Student: The target is methylated-DNA--protein-cysteine methyltransferase: MTNFTEQVLGIIKSIPYGTVMTYGQISTYAGNPRGARQVSRILSSMSKKYGLPWHRVINSKGGISLSGEPGFIQGDLLSSEGVQVENKRINLKDYQHFLD

The starting nanobody, numbered sequentially like the target, is: QVQLVESGGGLVQAGGSLRLSCAASGLTVADYDMAWFRRAPGKEREFVAAIDNLLDYPYYADSVKGRFTISRDHAKNTVSLQMNSLRPEDTAVYYCAAGNDFFFGGPAEEDTYDYWGQGTRVTVSA

Predicted starting complex, target first:
């Protein structure tokens, strides 16, 4: 496992209940500002194995990028945590988590 | 080395059934998004079905919904495509694919998938 991947996993695990982070935000914190796609691949391959809160990761426009029924499931999971989701969009101003 | 090897293709009459299988080595099917694509003569490769690794949610092209079923077998490290009510327009080479990019590309995009098999031919006669 690469250092970038370990950092990404740690950052995703740390996202608090009822908050979100973006792919680009996570990749930047993990040391590669251009690594948003690699974050999405880590979510795809490792979320089940590591029990990641994958539903708390969204795109830079506040949108759920996961297509179809799984995208609706992501929205439902966020809503169950008190995040307002409208048309697969979240207001980042209200819900985006930042590391200190 | 990752290898995906398709099998189960053949000649079948319209209305018949076939079950395709994709055996994986060098990867664990449970850890990947898996898909079937097909290429009919003279056409571009098109999406048929996929199953994500996160929720095990099946996706189908509209043309095959209700007739085809994708499934995994973790013990055998395979993914299968059960094809029922086959039509002549289902005639194609069927390709197995594996990838980790659903959050970026979605199930129907070829760029979602990093690994591809060589294909198995299905011919559906009138």
């Amino acid at each position: 496992m690469t250092n970038f991947t370990e950092q990404v996993l740690g950052i995703i695990k740390s996202i608090p209940y009822g908050t979100v982070m973006t792919y680009g935000q996570i990749s930047t914190y993990a040391g590669n500002p251009r690594g948003a796609r690699q974050v999405s691949r880590i979510l795809s391959s490792m979320s089940k194995k590591y029990g990641l809160p994958w539903h708390r990761v969204i795109n830079s426009k506040g949108g759920i990028s996961l297509s179809g029924e799984p995208g609706f499931i992501q929205g439902d999971l966020l809503s169950s945590e008190g995040v307002q989701v409208e048309n697969k969009r979240i207001n980042l101003k209200d819900y985006q988590h930042f590391l200190d | 080395q990752v290898q995906l090897v398709e099998s189960g293709g053949g000649l079948v009459q319209a209305g018949g059934s076939l079950r395709l299988s994709c055996a994986a080595s060098g990867l664990t099917v449970a850890d990947y998004d898996m898909a079937w694509f097909r290429r009919a003569p003279g056409k571009e490769r098109e999406f048929v079905a996929a199953i994500d690794n996160l929720l095990d949610y099946p996706y189908y092209a509209d043309s095959v919904k209700g007739r085809f079923t994708i499934s995994r077998d973790h013990a055998k490290n395979t993914v299968s495509l059960q094809m029922n009510s086959l039509r002549p327009e289902d005639t194609a080479v069927y390709y197995c694919a594996a990838g980790n990019d659903f959050f970026f590309g979605g199930p129907a995009e070829e760029d979602t998938y990093d690994y591809w098999g060589q294909g198995t031919r299905v011919t559906v006669s009138a």

Tutor: All structures and binding changes here are computed predictions, not measurements.

Student: Does N53Y leave binding intact?

Tutor: No, it is predicted to impair binding. In CDR2, Asn53 hydrogen-bonds to the backbone of target Ser44. Tyrosine trades that bond for others to target Lys48 and Lys49, plus extra packing, apparently a poor exchange. The starting design remains the incumbent, our best so far.

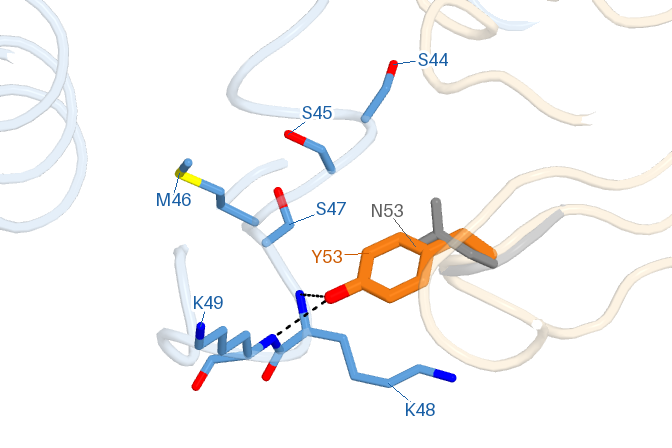
N53Y beside target Ser44 through Lys49, with the old side chain gray, the new one orange and target residues blue. These views use one predicted model apiece and draw its polar contacts as dashes; a bond that most other predictions lack is treated as absent in the text.

Student: I'm deciding whether to order the D52I mutant. Does it bind better or worse than the incumbent?

Tutor: Far better; predicted binding improves sharply. Asp52 in CDR2 only grazes target Pro70, whereas isoleucine packs against it, and binder Phe102 gains contact with target Leu66. A hydrocarbon probably suits the nonpolar proline ring better than a charge does. D52I is carried forward.

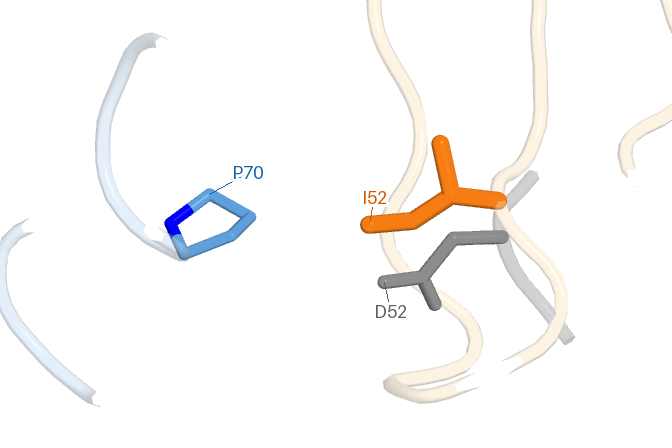
D52I beside target Pro70.

Student: What happens to binding in the D101E mutant?

Tutor: It likely goes down. Either acid at this CDR3 position forms salt bridges with target Arg37 and Arg41. The longer glutamate may shift the loop, since target Ser44 loses its hydrogen bond to binder Asn100's backbone while gaining one to binder Asp33. Asp101 stays.

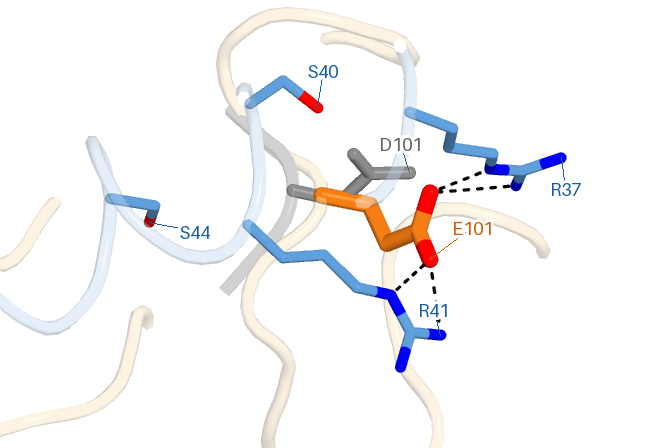
D101E with target Arg37, Ser40, Arg41 and Ser44.

Student: Does binding survive F104G?

Tutor: Not fully; modelled binding weakens. Phe104 in CDR3 lies against target Tyr23, Ala36, Arg37 and Ser40, while glycine scarcely reaches Ser40. New contacts from binder Leu54 and Phe102 seem unable to replace that packing, so Phe104 stays.

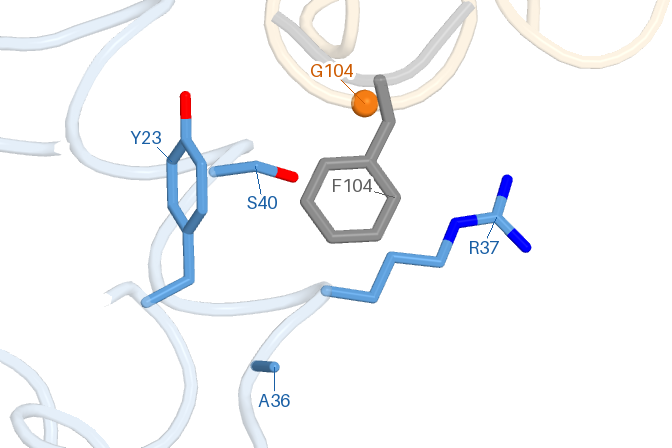
F104G with target Tyr23, Ala36, Arg37 and Ser40.

Student: Would N100L bind better or worse than the incumbent?

Tutor: Better; computed binding improves. Leucine keeps this CDR3 position's backbone hydrogen bond to target Ser44 and extends its packing from Ser45 to Arg41 and Ser44. That broader coverage plausibly outweighs binder Phe102's lost packing against target Leu66. N100L joins D52I.

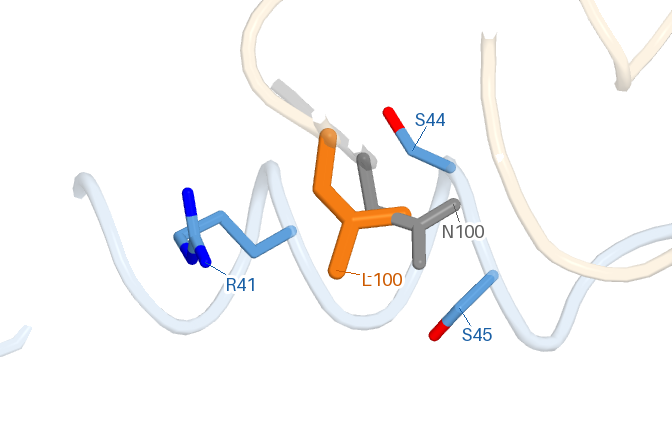
N100L with target Arg41, Ser44 and Ser45.

Student: What happens to binding with G106S?

Tutor: It likely stays put. Gly106 in CDR3 has no consistent target contact, and serine merely brushes target Ser67, apparently adding little. The incumbent keeps glycine.

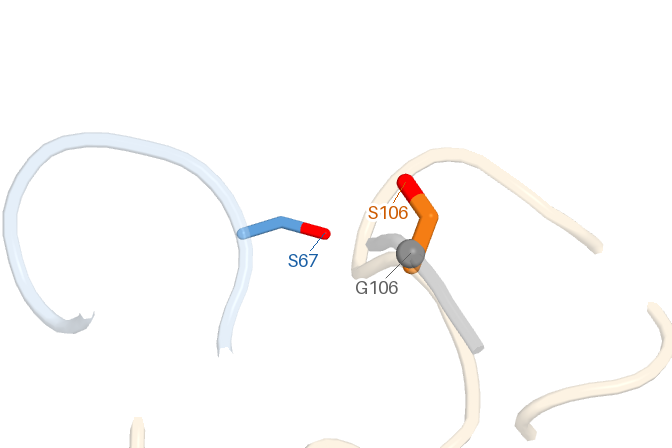
G106S near target Ser67.

Student: Does E110P leave binding intact?

Tutor: Yes, and it is predicted to improve it. Neither residue at this CDR3 position holds a contact with the target, so contacts don't explain the gain. Proline might stiffen the loop, or removing a charge might help. E110P joins the incumbent.

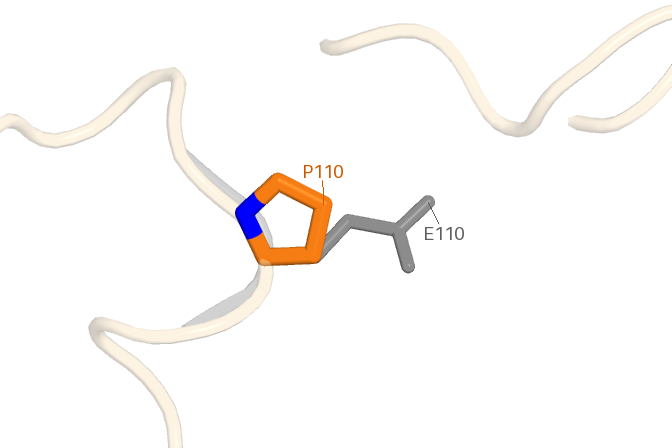
E110P, with no target residue close enough to draw.

Student: If I order F103L, should I expect better or worse binding?

Tutor: Worse; expected binding drops. Phe103 in CDR3 nestles among target Tyr23, Ser40, Leu43, Ser44, Trp54 and Leu66, and its backbone hydrogen-bonds to Ser65. Leucine retains only the packing with Ser40, Leu43 and Leu66, suggesting that it underfills the pocket despite being nonpolar. Phe103 stays.

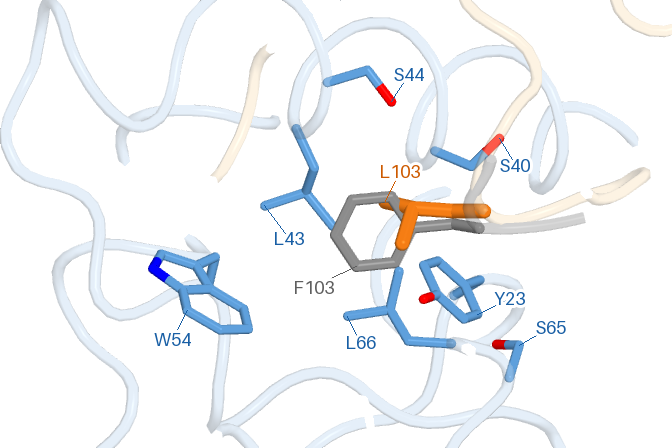
F103L among target Tyr23, Leu43, Trp54 and Leu66.

Student: What happens to binding in the L100D mutant?

Tutor: It likely falls steeply. Aspartate gains a salt bridge with target Arg41 but gives up leucine's contacts with Ser44 and Ser45, backbone hydrogen bond included. Binder Phe103 also loses its packing against target Trp54. Covering this helix seems to matter more than pairing charges, and Leu100 stays.

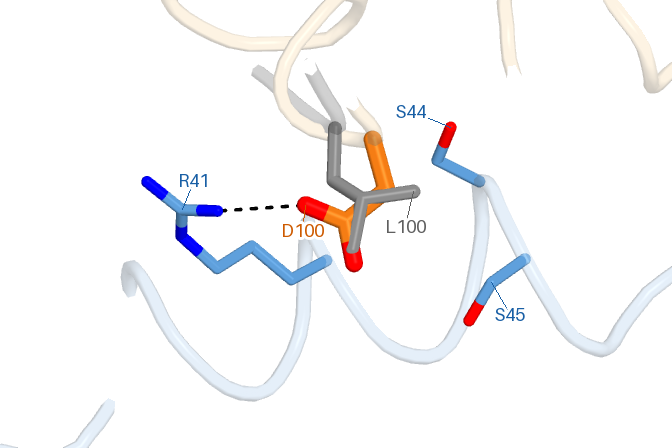
L100D with target Arg41, Ser44 and Ser45.

Student: Does D31T preserve binding?

Tutor: Yes, predicted binding is essentially untouched. Asp31 in CDR1 forms a salt bridge with target Lys49, whereas threonine only skims Ser44 and Ser45. That bridge appears dispensable, perhaps because water competes for both charges. The incumbent is unchanged.

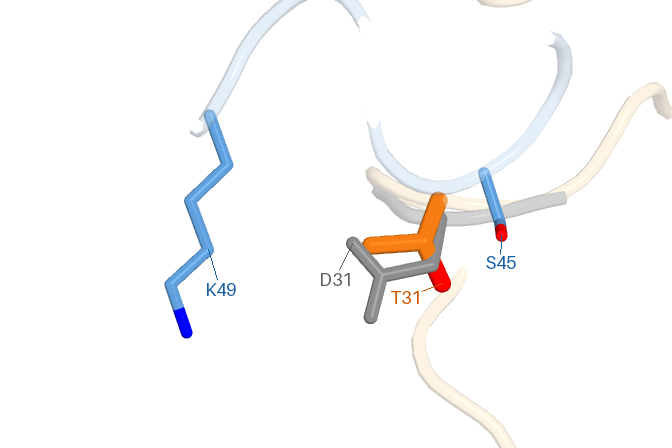
D31T near target Ser45 and Lys49.

Student: Is P107L a better or worse binder than the incumbent?

Tutor: Far worse, by prediction. Pro107 in CDR3 lightly touches target Ser67, and leucine makes no lasting contact. Hydrogen bonds from binder Tyr59 to target Ser67 and from binder Phe103 to target Ser65 disappear, so proline may help by shaping the loop. It stays.

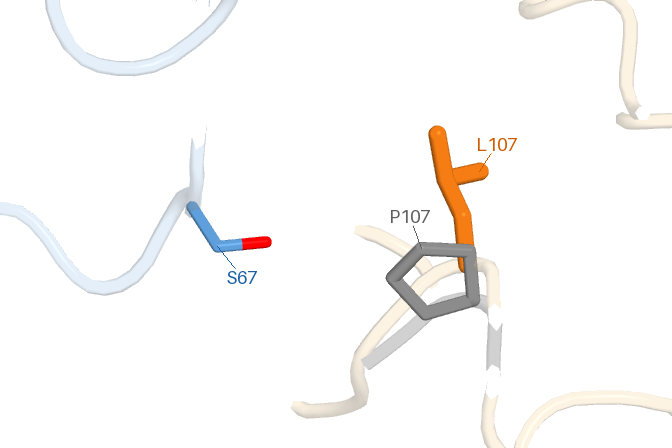
P107L near target Ser67.

Student: What does F102R do to binding?

Tutor: It likely lowers it greatly. Both side chains at this CDR3 position only graze target Ser44 and Leu66, so direct contacts explain little. However, binder Leu100 loses packing against target Ser44, and binder Phe103 loses its bond to target Ser65. Arginine may unsettle its neighbours, and Phe102 stays.

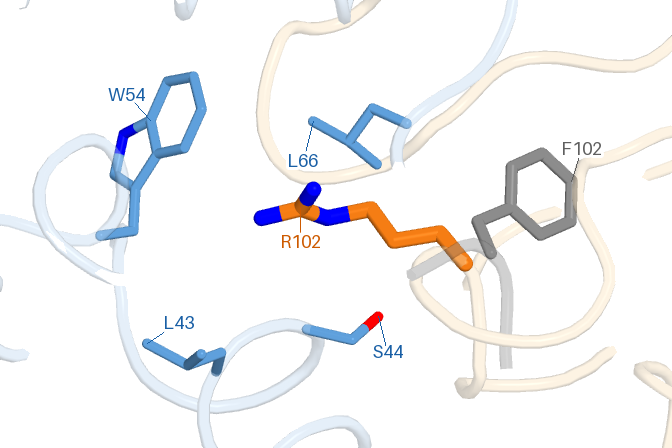
F102R with target Leu43, Ser44, Trp54 and Leu66.

Student: Does Y57W leave binding intact?

Tutor: No, it impairs modelled binding. Both rings at this CDR2 position rest against target Glu69 and Pro70, so the contacts leave the drop unexplained. Tryptophan's extra bulk finds no new partner, and Tyr57 stays.

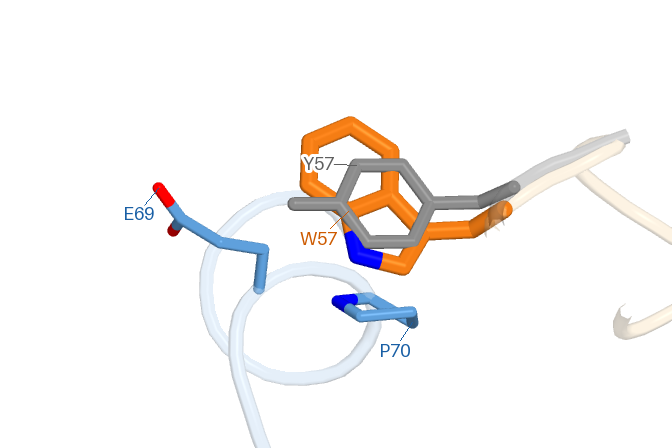
Y57W beside target Glu69 and Pro70.

Student: I'm considering ordering N53E. Does it bind better or worse?

Tutor: Much worse; predicted binding drops heavily. Binder Asn53 hydrogen-bonds to target Ser44's backbone and, through its own backbone, to target Lys48. Glutamate replaces these bonds with a salt bridge to Lys48. Like tyrosine, it loses the Ser44 bond, suggesting that a short hydrogen-bond donor fits here. Asn53 stays.

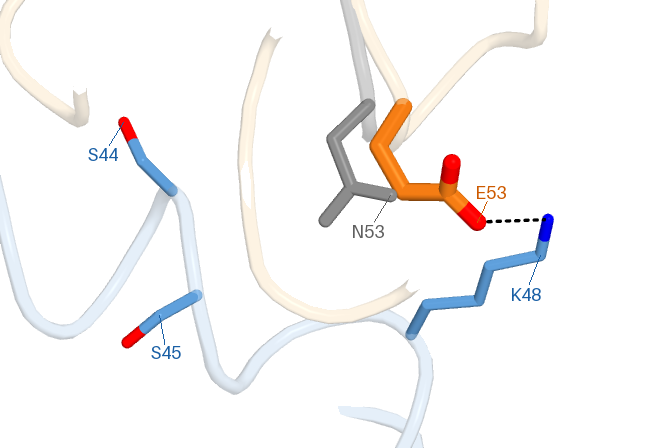
N53E with target Ser44, Ser45 and Lys48.

Student: What happens to binding with F104M?

Tutor: It likely holds level. Methionine covers the same target patch as phenylalanine: Tyr23, Ala36, Arg37 and Ser40. Taken with the glycine mutant, this suggests that the position needs nonpolar bulk but not necessarily a ring. The incumbent keeps Phe104.

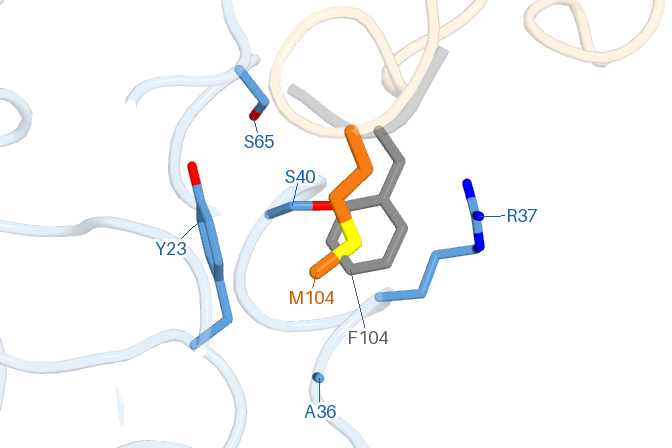
F104M with target Tyr23, Ala36, Arg37 and Ser40.

Student: Is binding preserved with P107I?

Tutor: No, it is expected to weaken. Isoleucine loses proline's faint touch on target Ser67. Binder Leu55 also parts from target Ile73, although binder Phe102 gains packing against target Leu66. As with leucine, a larger nonpolar side chain seems no substitute for proline's backbone constraint. Pro107 stays.

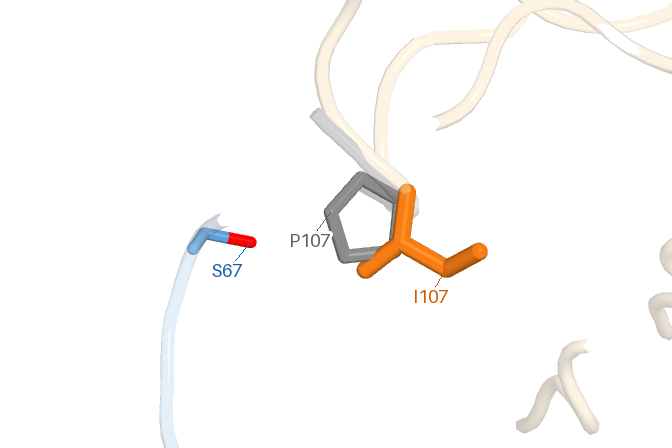
P107I near target Ser67.

Student: Would F103N bind better or worse than the incumbent?

Tutor: Far worse; computed binding plunges. Asparagine hydrogen-bonds to target Ser40, but of phenylalanine's extensive packing only the contact with target Leu66 survives. A small polar amide is presumably a poor match for this largely nonpolar pocket, so Phe103 remains.

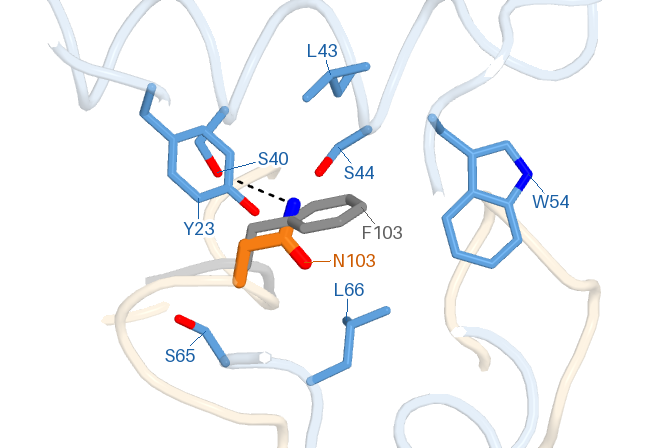
F103N among target Tyr23, Ser40, Trp54 and Leu66.

Student: What happens to binding in the L55M mutant?

Tutor: It likely stays about the same. Leucine and methionine at this CDR2 position both sit against target Trp54, Pro70 and Ile73, a hydrophobic patch that seems to accept either shape. The incumbent keeps Leu55.

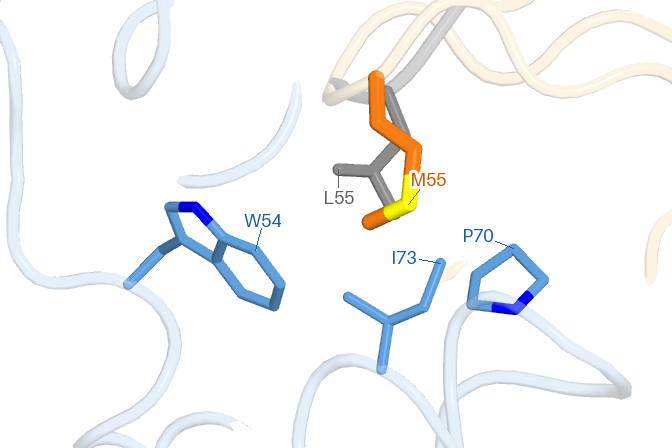
L55M with target Trp54, Pro70 and Ile73.

Student: Does F103Y leave binding intact?

Tutor: No, predicted binding suffers. Tyrosine preserves most of phenylalanine's packing but loses contact with target Trp54 and the backbone hydrogen bond to target Ser65. The added hydroxyl may be hard to bury, nudging the ring aside. Phe103 stays.

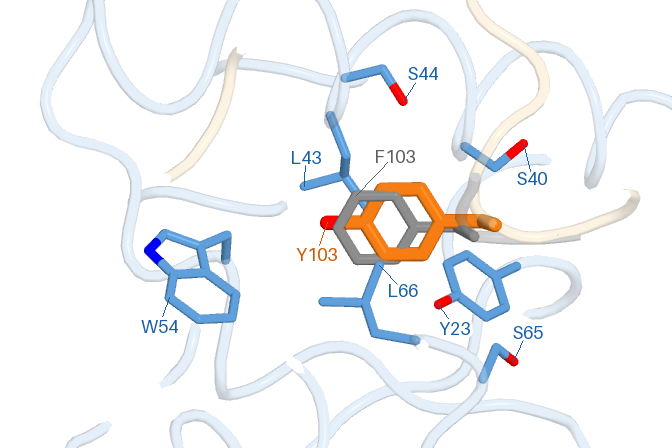
F103Y among target Tyr23, Trp54, Ser65 and Leu66.

Student: Which design ranks best overall?

Tutor: The one with the substitutions D52I/N100L/E110P, which has a confidently modelled interface and is predicted to bind far better than the start. Its sequence is: QVQLVESGGGLVQAGGSLRLSCAASGLTVADYDMAWFRRAPGKEREFVAAIINLLDYPYYADSVKGRFTISRDHAKNTVSLQMNSLRPEDTAVYYCAAGLDFFFGGPAEPDTYDYWGQGTRVTVSA

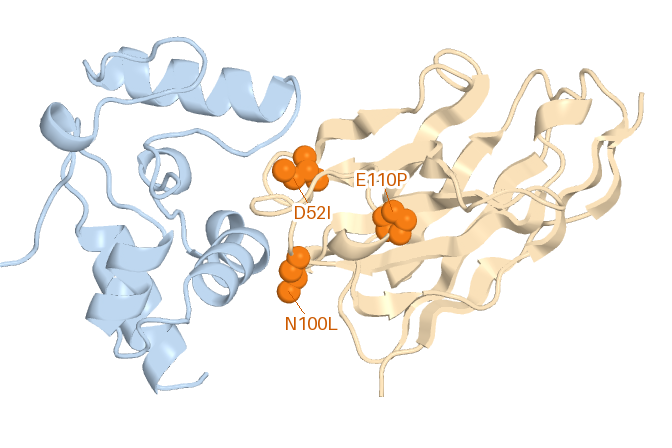
The whole final complex, with the target pale blue, the binder pale orange and the D52I/N100L/E110P side chains as orange spheres.

Student: What does this target want from a binder?

Tutor: The predictions favor well-fitted nonpolar packing. In CDR3, that means Phe103 in the pocket lined by target Tyr23, Leu43, Trp54 and Leu66, phenylalanine or methionine at 104, and Leu100 along target Arg41, Ser44 and Ser45. In CDR2, it means Ile52, Tyr57 and leucine or methionine at 55, all around target Pro70.

For polar contacts they favor short side chains: Asn53 for the backbone of target Ser44, and Asp101 for target Arg37 and Arg41. They also favor binder Phe102, Pro107 and Pro110, possibly for loop shape, since these touch the target little or not at all.

They argue against shrinking binder position 103 or making it more polar, stripping the side chain from 104, and placing acids at 52, 53 or 100. At the last two, even a new salt bridge fails to make up for the contacts lost.